Interviewer: The target is a bacterial cold-shock protein, with this sequence: MIGTVKWYNQTKGYGFIAPDGGGADVFVHNSALKAAGLVTLSEGERVSFEIVTSKTGKLEASNLSLPS

The starting binder is a nanobody: QVQLVESGGGSVQAGGSLRLSCVASGDISSVFEYGWFRQAPGKEREGVAALIPAYDFTYYADSVKGRFTVSLDNAKNTVYLQMNSLKPEDTALYYCAATATPPPEEPKPEYYGYWGQGTQVTVSA

Folding the sequences together gives this model.
């Protein structure tokens, strides 16, 4: 799915993505960026991602890539 | 509203360990992030460690990485700060804090709405 980076803080190591289709913002943390070869994300940046469920049942972003 | 009560402070020699506790009560389901802050004499209050319960995510100030560990016991609504390999420069009044919506910037005291009374940690050489 596609979304827009709401914010990401490199020092904290996490941020949120707003999905294009609406709904709750999706948590993204530094390990997902590292797996995609990224160091940080900028506010307003467009990203492709998949949603996975955390141990607490919350939604997290995975499999990040930059759409064209 | 959220109430936070710290305990576990004390005096130790350099190289020692302490475990701080922060019991949370009230509207704790609204808490997004718990933070530990500290303030040494003559210095600004600074962020030390943080925990985001919903994602089991933690982050630390560079000065304490590898030495401090933050955790949460959901059954007891208690946030812990395990402090190992303590140094004299860790001497400070330590505060537990909570916020419903953390800002996108580094943790700063003005972004947290709920605070405990503080517990003193003193590390002697």
């Amino acid at each position: 799915m596609i979304g827009t980076v709401k914010w990401y803080n490199q020092t904290k190591g996490y941020g949120f993505i707003a999905p294009d289709g609406g709904g709750a913002d999706v948590f993204v943390h530094n390990s997902a960026l590292k797996a995609a070869g990224l160091v940080t994300l900028s506010e307003g940046e467009r990203v492709s991602f998949e949603i996975v469920t955390s141990k607490t049942g919350k939604l997290e972003a995975s499999n990040l890539s930059l759409p064209s | 509203q959220v109430q936070l009560v710290e305990s576990g402070g004390g005096s130790v020699q350099a190289g020692g360990s302490l475990r701080l506790s922060c019991v949370a009560s009230g509207d704790i389901s609204s808490v997004f992030e718990y933070g530990w802050f500290r303030q040494a004499p003559g210095k600004e209050r600074e962020g030390v460690a943080a925990l985001i319960p919903a994602y089991d995510f933690t982050y630390y100030a560079d000065s304490v990485k590898g030495r401090f560990t933050v955790s949460l016991d959901n059954a007891k609504n208690t946030v812990y700060l395990q402090m190992n390999s303590l140094k004299p420069e860790d001497t400070a009044l330590y505060y537990c804090a909570a916020t419903a919506t953390p800002p996108p910037e580094e943790p700063k005291p003005e972004y947290y709405g709920y605070w405990g009374q503080g517990t003193q940690v003193t590390v002697s050489a």

Where is the site?

Designer: Mainly on the target's strands, including aromatic W7, Y14 and F27, with nearby loops. All structures here are model-generated, and binding effects are predicted by scoring them rather than measured.

Interviewer: Numbering runs sequentially along each chain, and substitutions are always the binder's. What do I52->L in CDR2 and P104->K in CDR3 do?

Designer: The starting design has no reliable pose to give contacts. Predicted affinity rises, making this variant the baseline. L52 lies against target Y14 and F27, while K104 meets target W7, hydrogen-bonds through its backbone to N9 and forms a salt bridge with E43. Either substitution could be anchoring the binder.

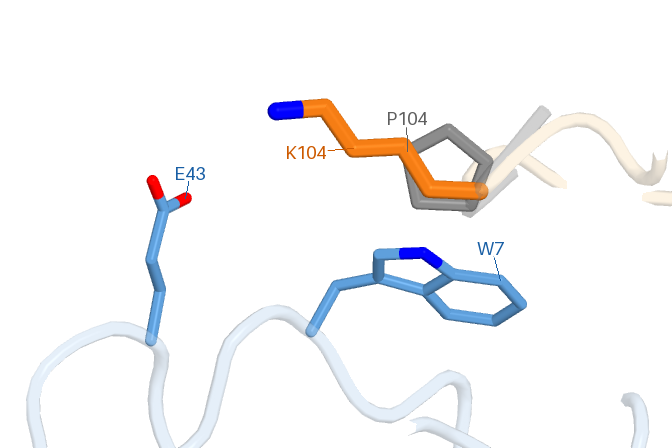
P104->K, with the old side chain gray, the new orange, and target W7 and E43 blue. The close-ups each come from a single predicted structure, whose polar contacts are dashed; the text counts only contacts that most of the models share.

Interviewer: And F57->Y in CDR2 with P103->Y in CDR3?

Designer: F57 contacts target G13, Y14, F27, H29 and N30; P103's backbone bonds to target K12. Predicted affinity increases greatly, and both are kept. Y57 trades F27 and N30 for packing and a backbone bond at K12. Y103 adds K12 packing, and binder E106 gains a bond to target N9. Enclosing the lysine may help.

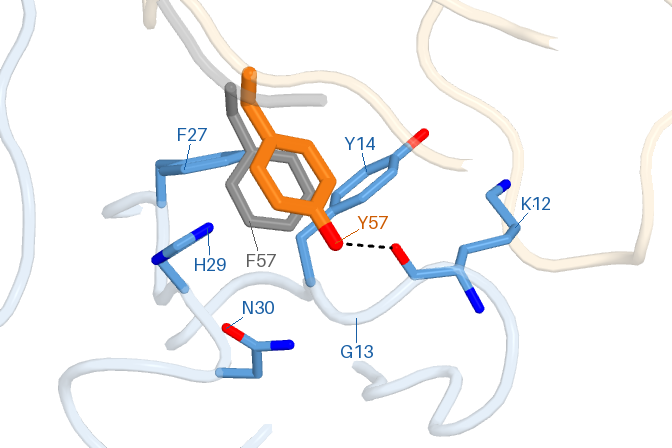
F57->Y among target K12, Y14, F27 and H29.

Interviewer: What about A54->Y in CDR2 and P107->E in CDR3?

Designer: A54 rests against target K58, its backbone bonding to target S54 and T56; P107 grazes target K12. Predicted affinity falls sharply. E107 still grazes, but Y54 loses both bonds and binder Y55 leaves target E60. The bulky ring probably displaces the loop.

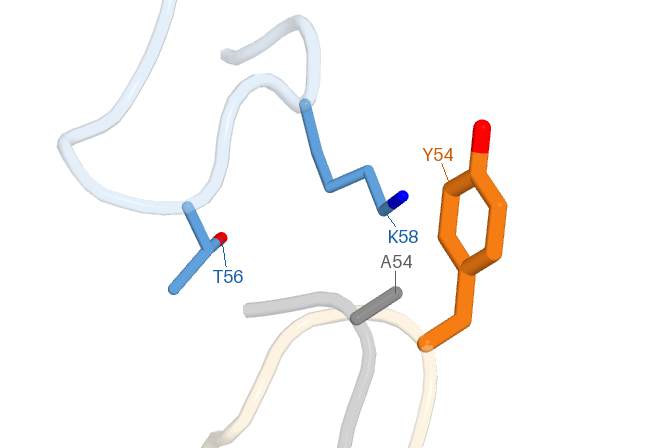
A54->Y beside target T56 and K58.

Interviewer: Suppose P107->E comes with L52->I.

Designer: L52 sits against target Y14 and F27, with P107 skimming K12. This variant is far inferior by the score. The contacts persist, so they don't explain it.

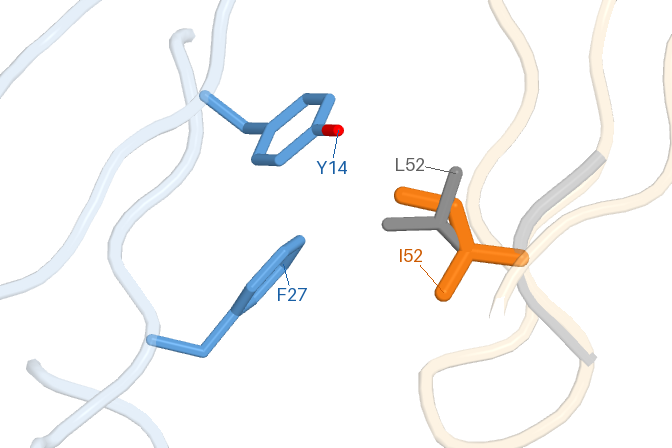
L52->I beside target Y14 and F27.

Interviewer: In CDR1, what of F32->L and E33->L?

Designer: F32 meets target Y14 and F16, and E33 hydrogen-bonds to Y14. The pair is predicted to weaken binding greatly. No reliable pose emerges, perhaps because leucine supplies neither a ring nor a polar tip.

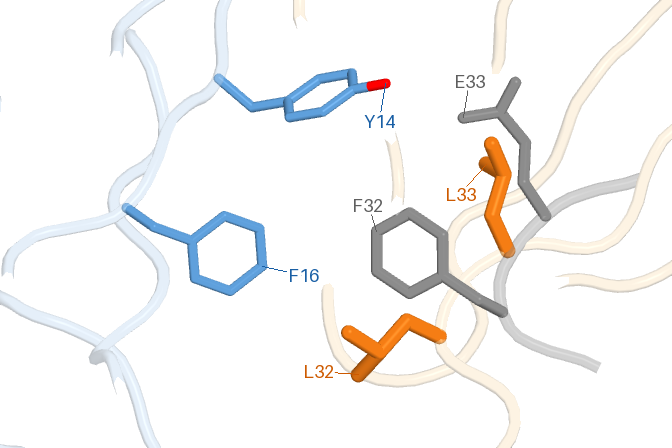
F32->L and E33->L near target Y14 and F16.

Interviewer: How about Y55->D and Y59->W in CDR2?

Designer: Y55 contacts target F27, K58 and E60; Y59 contacts target K12 and Y14. Predicted affinity decreases steeply, and the placement becomes uncertain. Aspartate may sacrifice packing and repel E60, while tryptophan may crowd its neighbours.

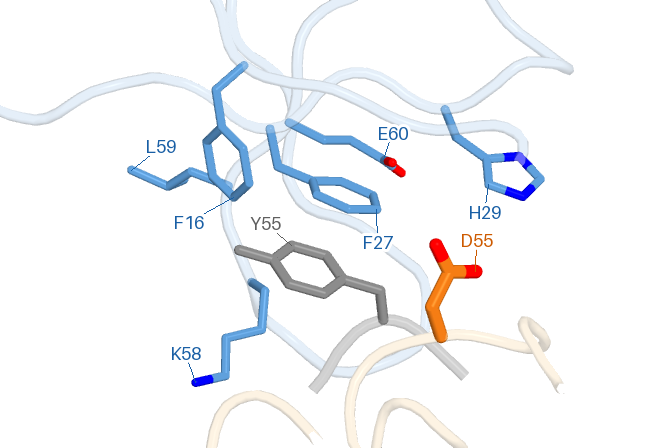
Y55->D near target F27, K58 and E60.

Interviewer: And F32->I with L52->G?

Designer: Both old residues touch target Y14, with F32 also reaching F16 and L52 reaching F27. Predicted affinity falls a long way. No dependable pose remains, plausibly because smaller side chains leave those aromatics uncovered.

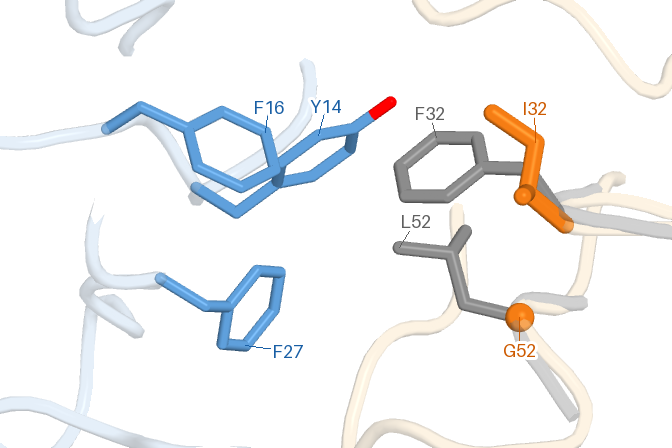
F32->I and L52->G overlaid on the earlier pose, with target Y14, F16 and F27.

Interviewer: What happens with Y59->F and Y103->W?

Designer: Both tyrosines lean on target K12, and Y59 also on Y14. By the score, the variant is much inferior. F59 keeps its contacts, but W103 retains only the backbone bond, and binder E106 loses target N9. The larger ring may shift CDR3.

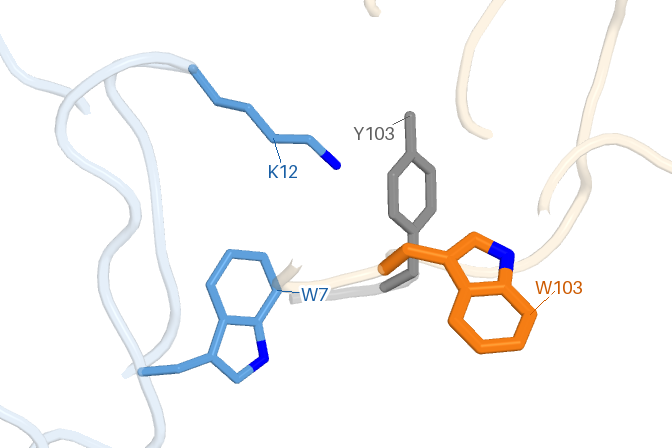
Y103->W beside target W7 and K12.

Interviewer: Take Y55->P with K104->Y.

Designer: Y55 spans target F27, K58 and E60; K104 engages target W7, N9 and E43. Predicted affinity decreases markedly, with no convincing pose. Losing a ring in one loop and a salt bridge in another could loosen both.

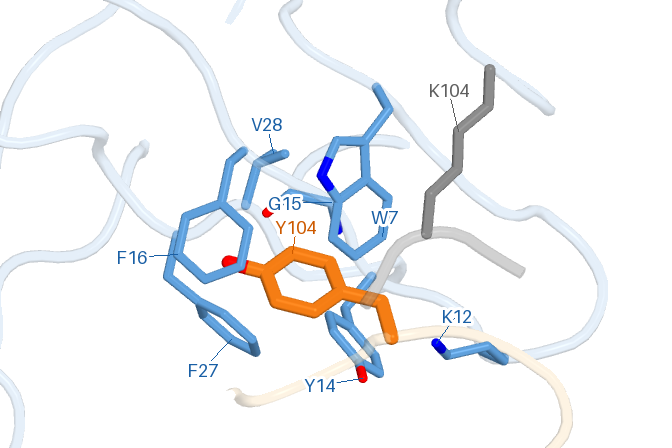
K104->Y overlaid on the earlier pose, near target W7, K12 and Y14.

Interviewer: What about A54->M with CDR3's P102->L?

Designer: A54 adjoins target S54, T56 and K58, and P102 touches target F16. These are predicted to weaken binding severely. The binder's position is unresolved; methionine may fit poorly, or CDR3 may miss proline's rigidity.

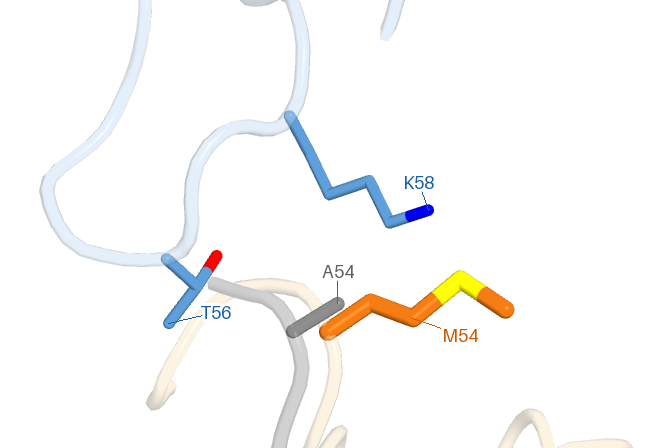
A54->M beside target T56 and K58.

Interviewer: And L52->F with CDR3's E105->G?

Designer: L52 covers target Y14 and F27; E105's backbone bonds to target K12. Predicted affinity falls heavily, leaving no trustworthy pose. Phenylalanine may be too large, and glycine may slacken the loop.

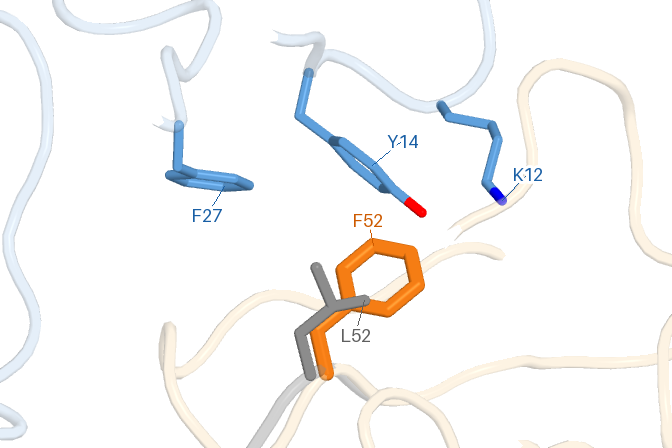
L52->F near target K12, Y14 and F27.

Interviewer: How does L52->V fare with CDR3's E106->V?

Designer: L52 has those same aromatic partners, while E106 bonds to target N9 and T11 and rests against T11. The result is far inferior by the score, without a settled pose. Valine's shorter reach and inability to form side-chain hydrogen bonds could both matter.

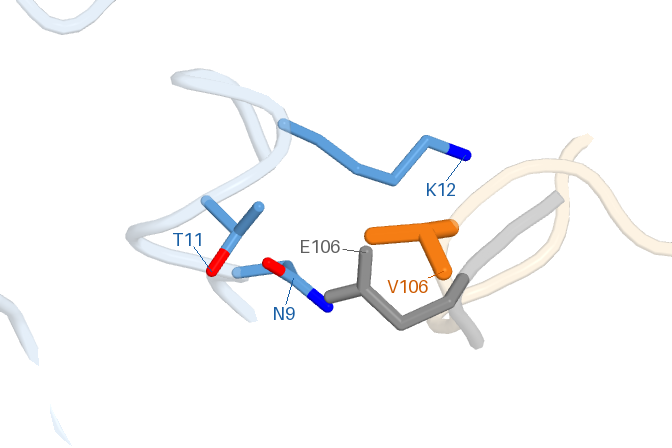
E106->V near target N9, T11 and K12.

Interviewer: What if L52->I accompanies P107->K?

Designer: L52 meets target Y14 and F27; P107 brushes K12. Predicted affinity decreases greatly. I52 loses F27 and K107 has no stable contact, although binder Y55 bonds to target L59's backbone and E106 reaches target K12. Both variants restoring isoleucine suffer, suggesting that leucine's shape matters, though neither isolates it.

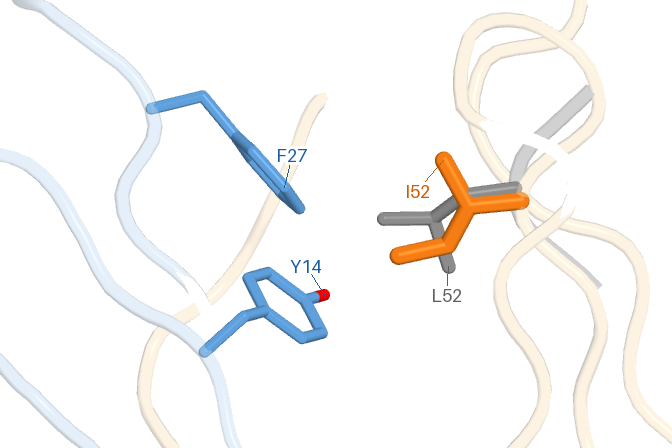
L52->I with target Y14 and F27.

Interviewer: And Y59->R with Y103->Q?

Designer: Both rings contact target K12, and Y59 also Y14. Predicted affinity falls. R59 loses Y14 and Q103 keeps only its backbone bond. Binder Y57 gives up its K12 bond and G13 contact, replacing Y55 at target E60. Reduced aromatic packing is a plausible cause.

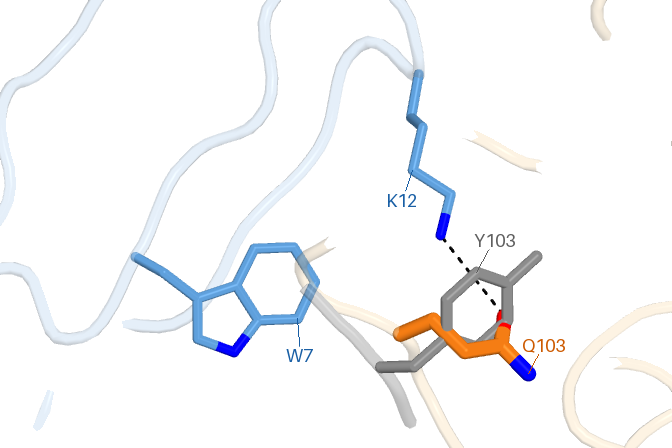
Y103->Q beside target W7 and K12.

Interviewer: Consider Y55->P with K104->G.

Designer: Y55 lies along target F27, K58 and E60, and K104 holds target W7, N9 and E43. This is predicted to weaken binding drastically. No clear pose forms, probably because neither replacement can reach across those surfaces.

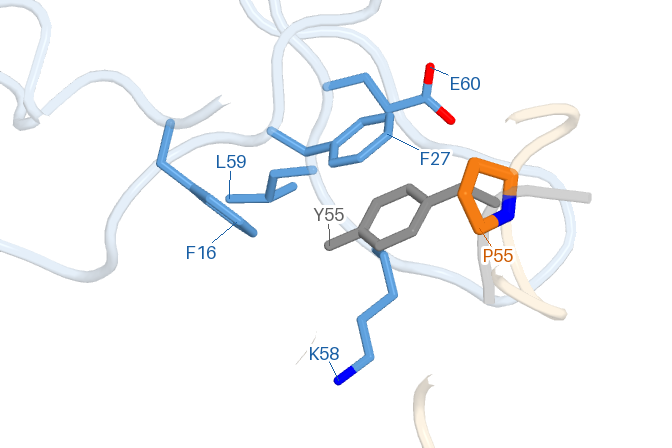
Y55->P overlaid on the earlier pose, near target F27, K58 and E60.

Interviewer: What do E33->R and P102->G do?

Designer: E33 bonds to target Y14, and P102 meets target F16. Predicted affinity falls steeply, and the placement is unreliable. Charge reversal or added loop flexibility could be responsible.

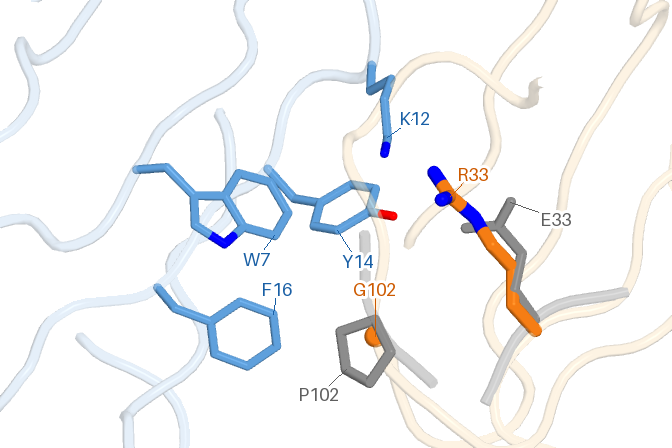
P102->G and E33->R overlaid on the earlier pose, near target W7, Y14 and F16.

Interviewer: How about A54->E and Y57->N?

Designer: A54 contacts target S54, T56 and K58; Y57 contacts target K12, G13, Y14 and H29. Predicted affinity decreases. E54 gains a salt bridge with K58 but loses the S54 bond. N57 bonds to H29 and K12's backbone, yet packs only against H29. Binder Y55 loses target E60, and Y59 trades target Y14 for T11. The polar gains apparently cannot repay the lost packing.

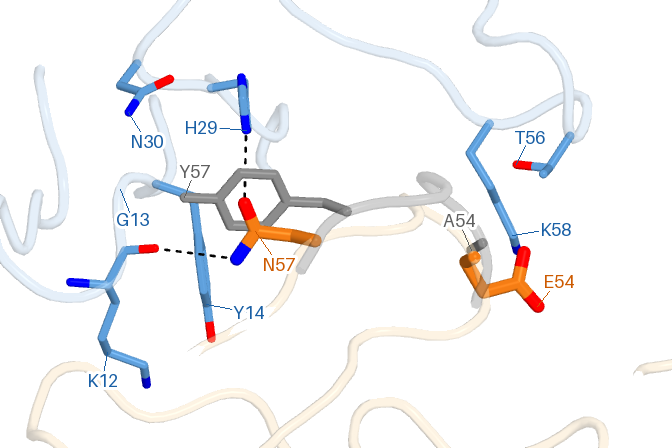
Y57->N and A54->E near target K12, Y14, H29 and K58.

Interviewer: And Y57->F with P107->M?

Designer: Y57 has that same patch, including its bond to target K12's backbone; P107 grazes K12. The pair is predicted to strengthen binding and becomes the baseline. F57 gives up K12 and gains target F27, while M107 has no lasting contact. Extra aromatic packing may help, or methionine may act indirectly.

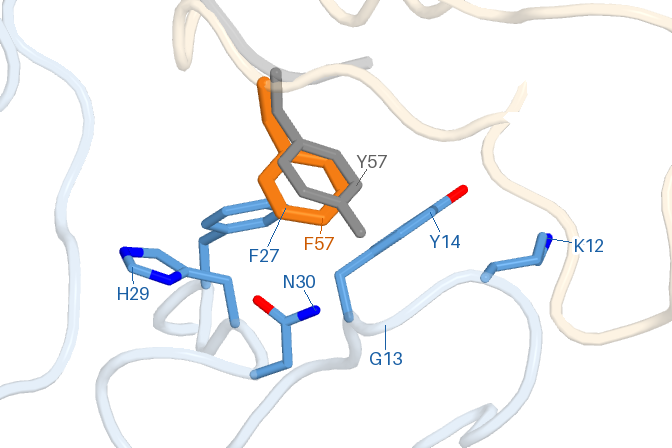
Y57->F among target K12, Y14, F27 and H29.

Interviewer: What about CDR2's D56->E with Y103->S?

Designer: D56 has no consistent partner, and Y103 now makes only its backbone bond to target K12. Predicted affinity falls. S103 keeps the bond, E56 brushes target K55, and binder P102 regains target F16. These contacts leave the decline unexplained.

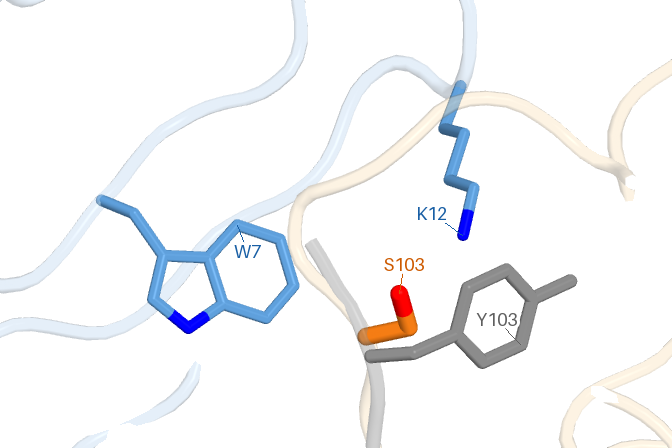
Y103->S beside target W7 and K12.

Interviewer: Which design is best overall?

Designer: The one carrying I52->L, P103->Y, P104->K and P107->M, with position 57 back at phenylalanine. It is far superior to the start by the score, and its interface is predicted with moderate confidence.

Its sequence is: QVQLVESGGGSVQAGGSLRLSCVASGDISSVFEYGWFRQAPGKEREGVAALLPAYDFTYYADSVKGRFTVSLDNAKNTVYLQMNSLKPEDTALYYCAATATPYKEEMKPEYYGYWGQGTQVTVSA

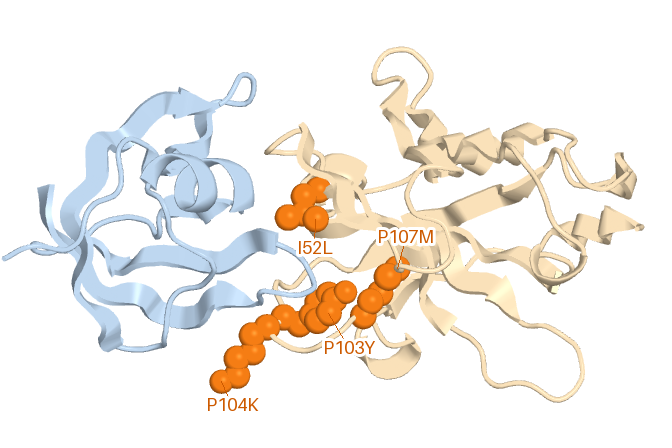
The final complex, with the target pale blue, the binder pale orange, and side chains differing from the start as orange spheres.

Interviewer: What does this target want from a binder?

Designer: The predictions favor hydrophobic cover over target Y14, F16 and F27, supplied by leucine at binder position 52 and aromatic rings at 32, 55, 57 and 59. Around that core, they favor small A54 with its backbone bonds, E33 bonding to target Y14, K104 against target W7, and E106 bonding to target N9. The backbones of Y103 and E105 hold target K12.

Because substitutions come in pairs, individual preferences remain inferences. Still, the predictions argue against stripping those rings, reshaping L52, enlarging A54, replacing P102, or trading broad packing for extra polar contacts.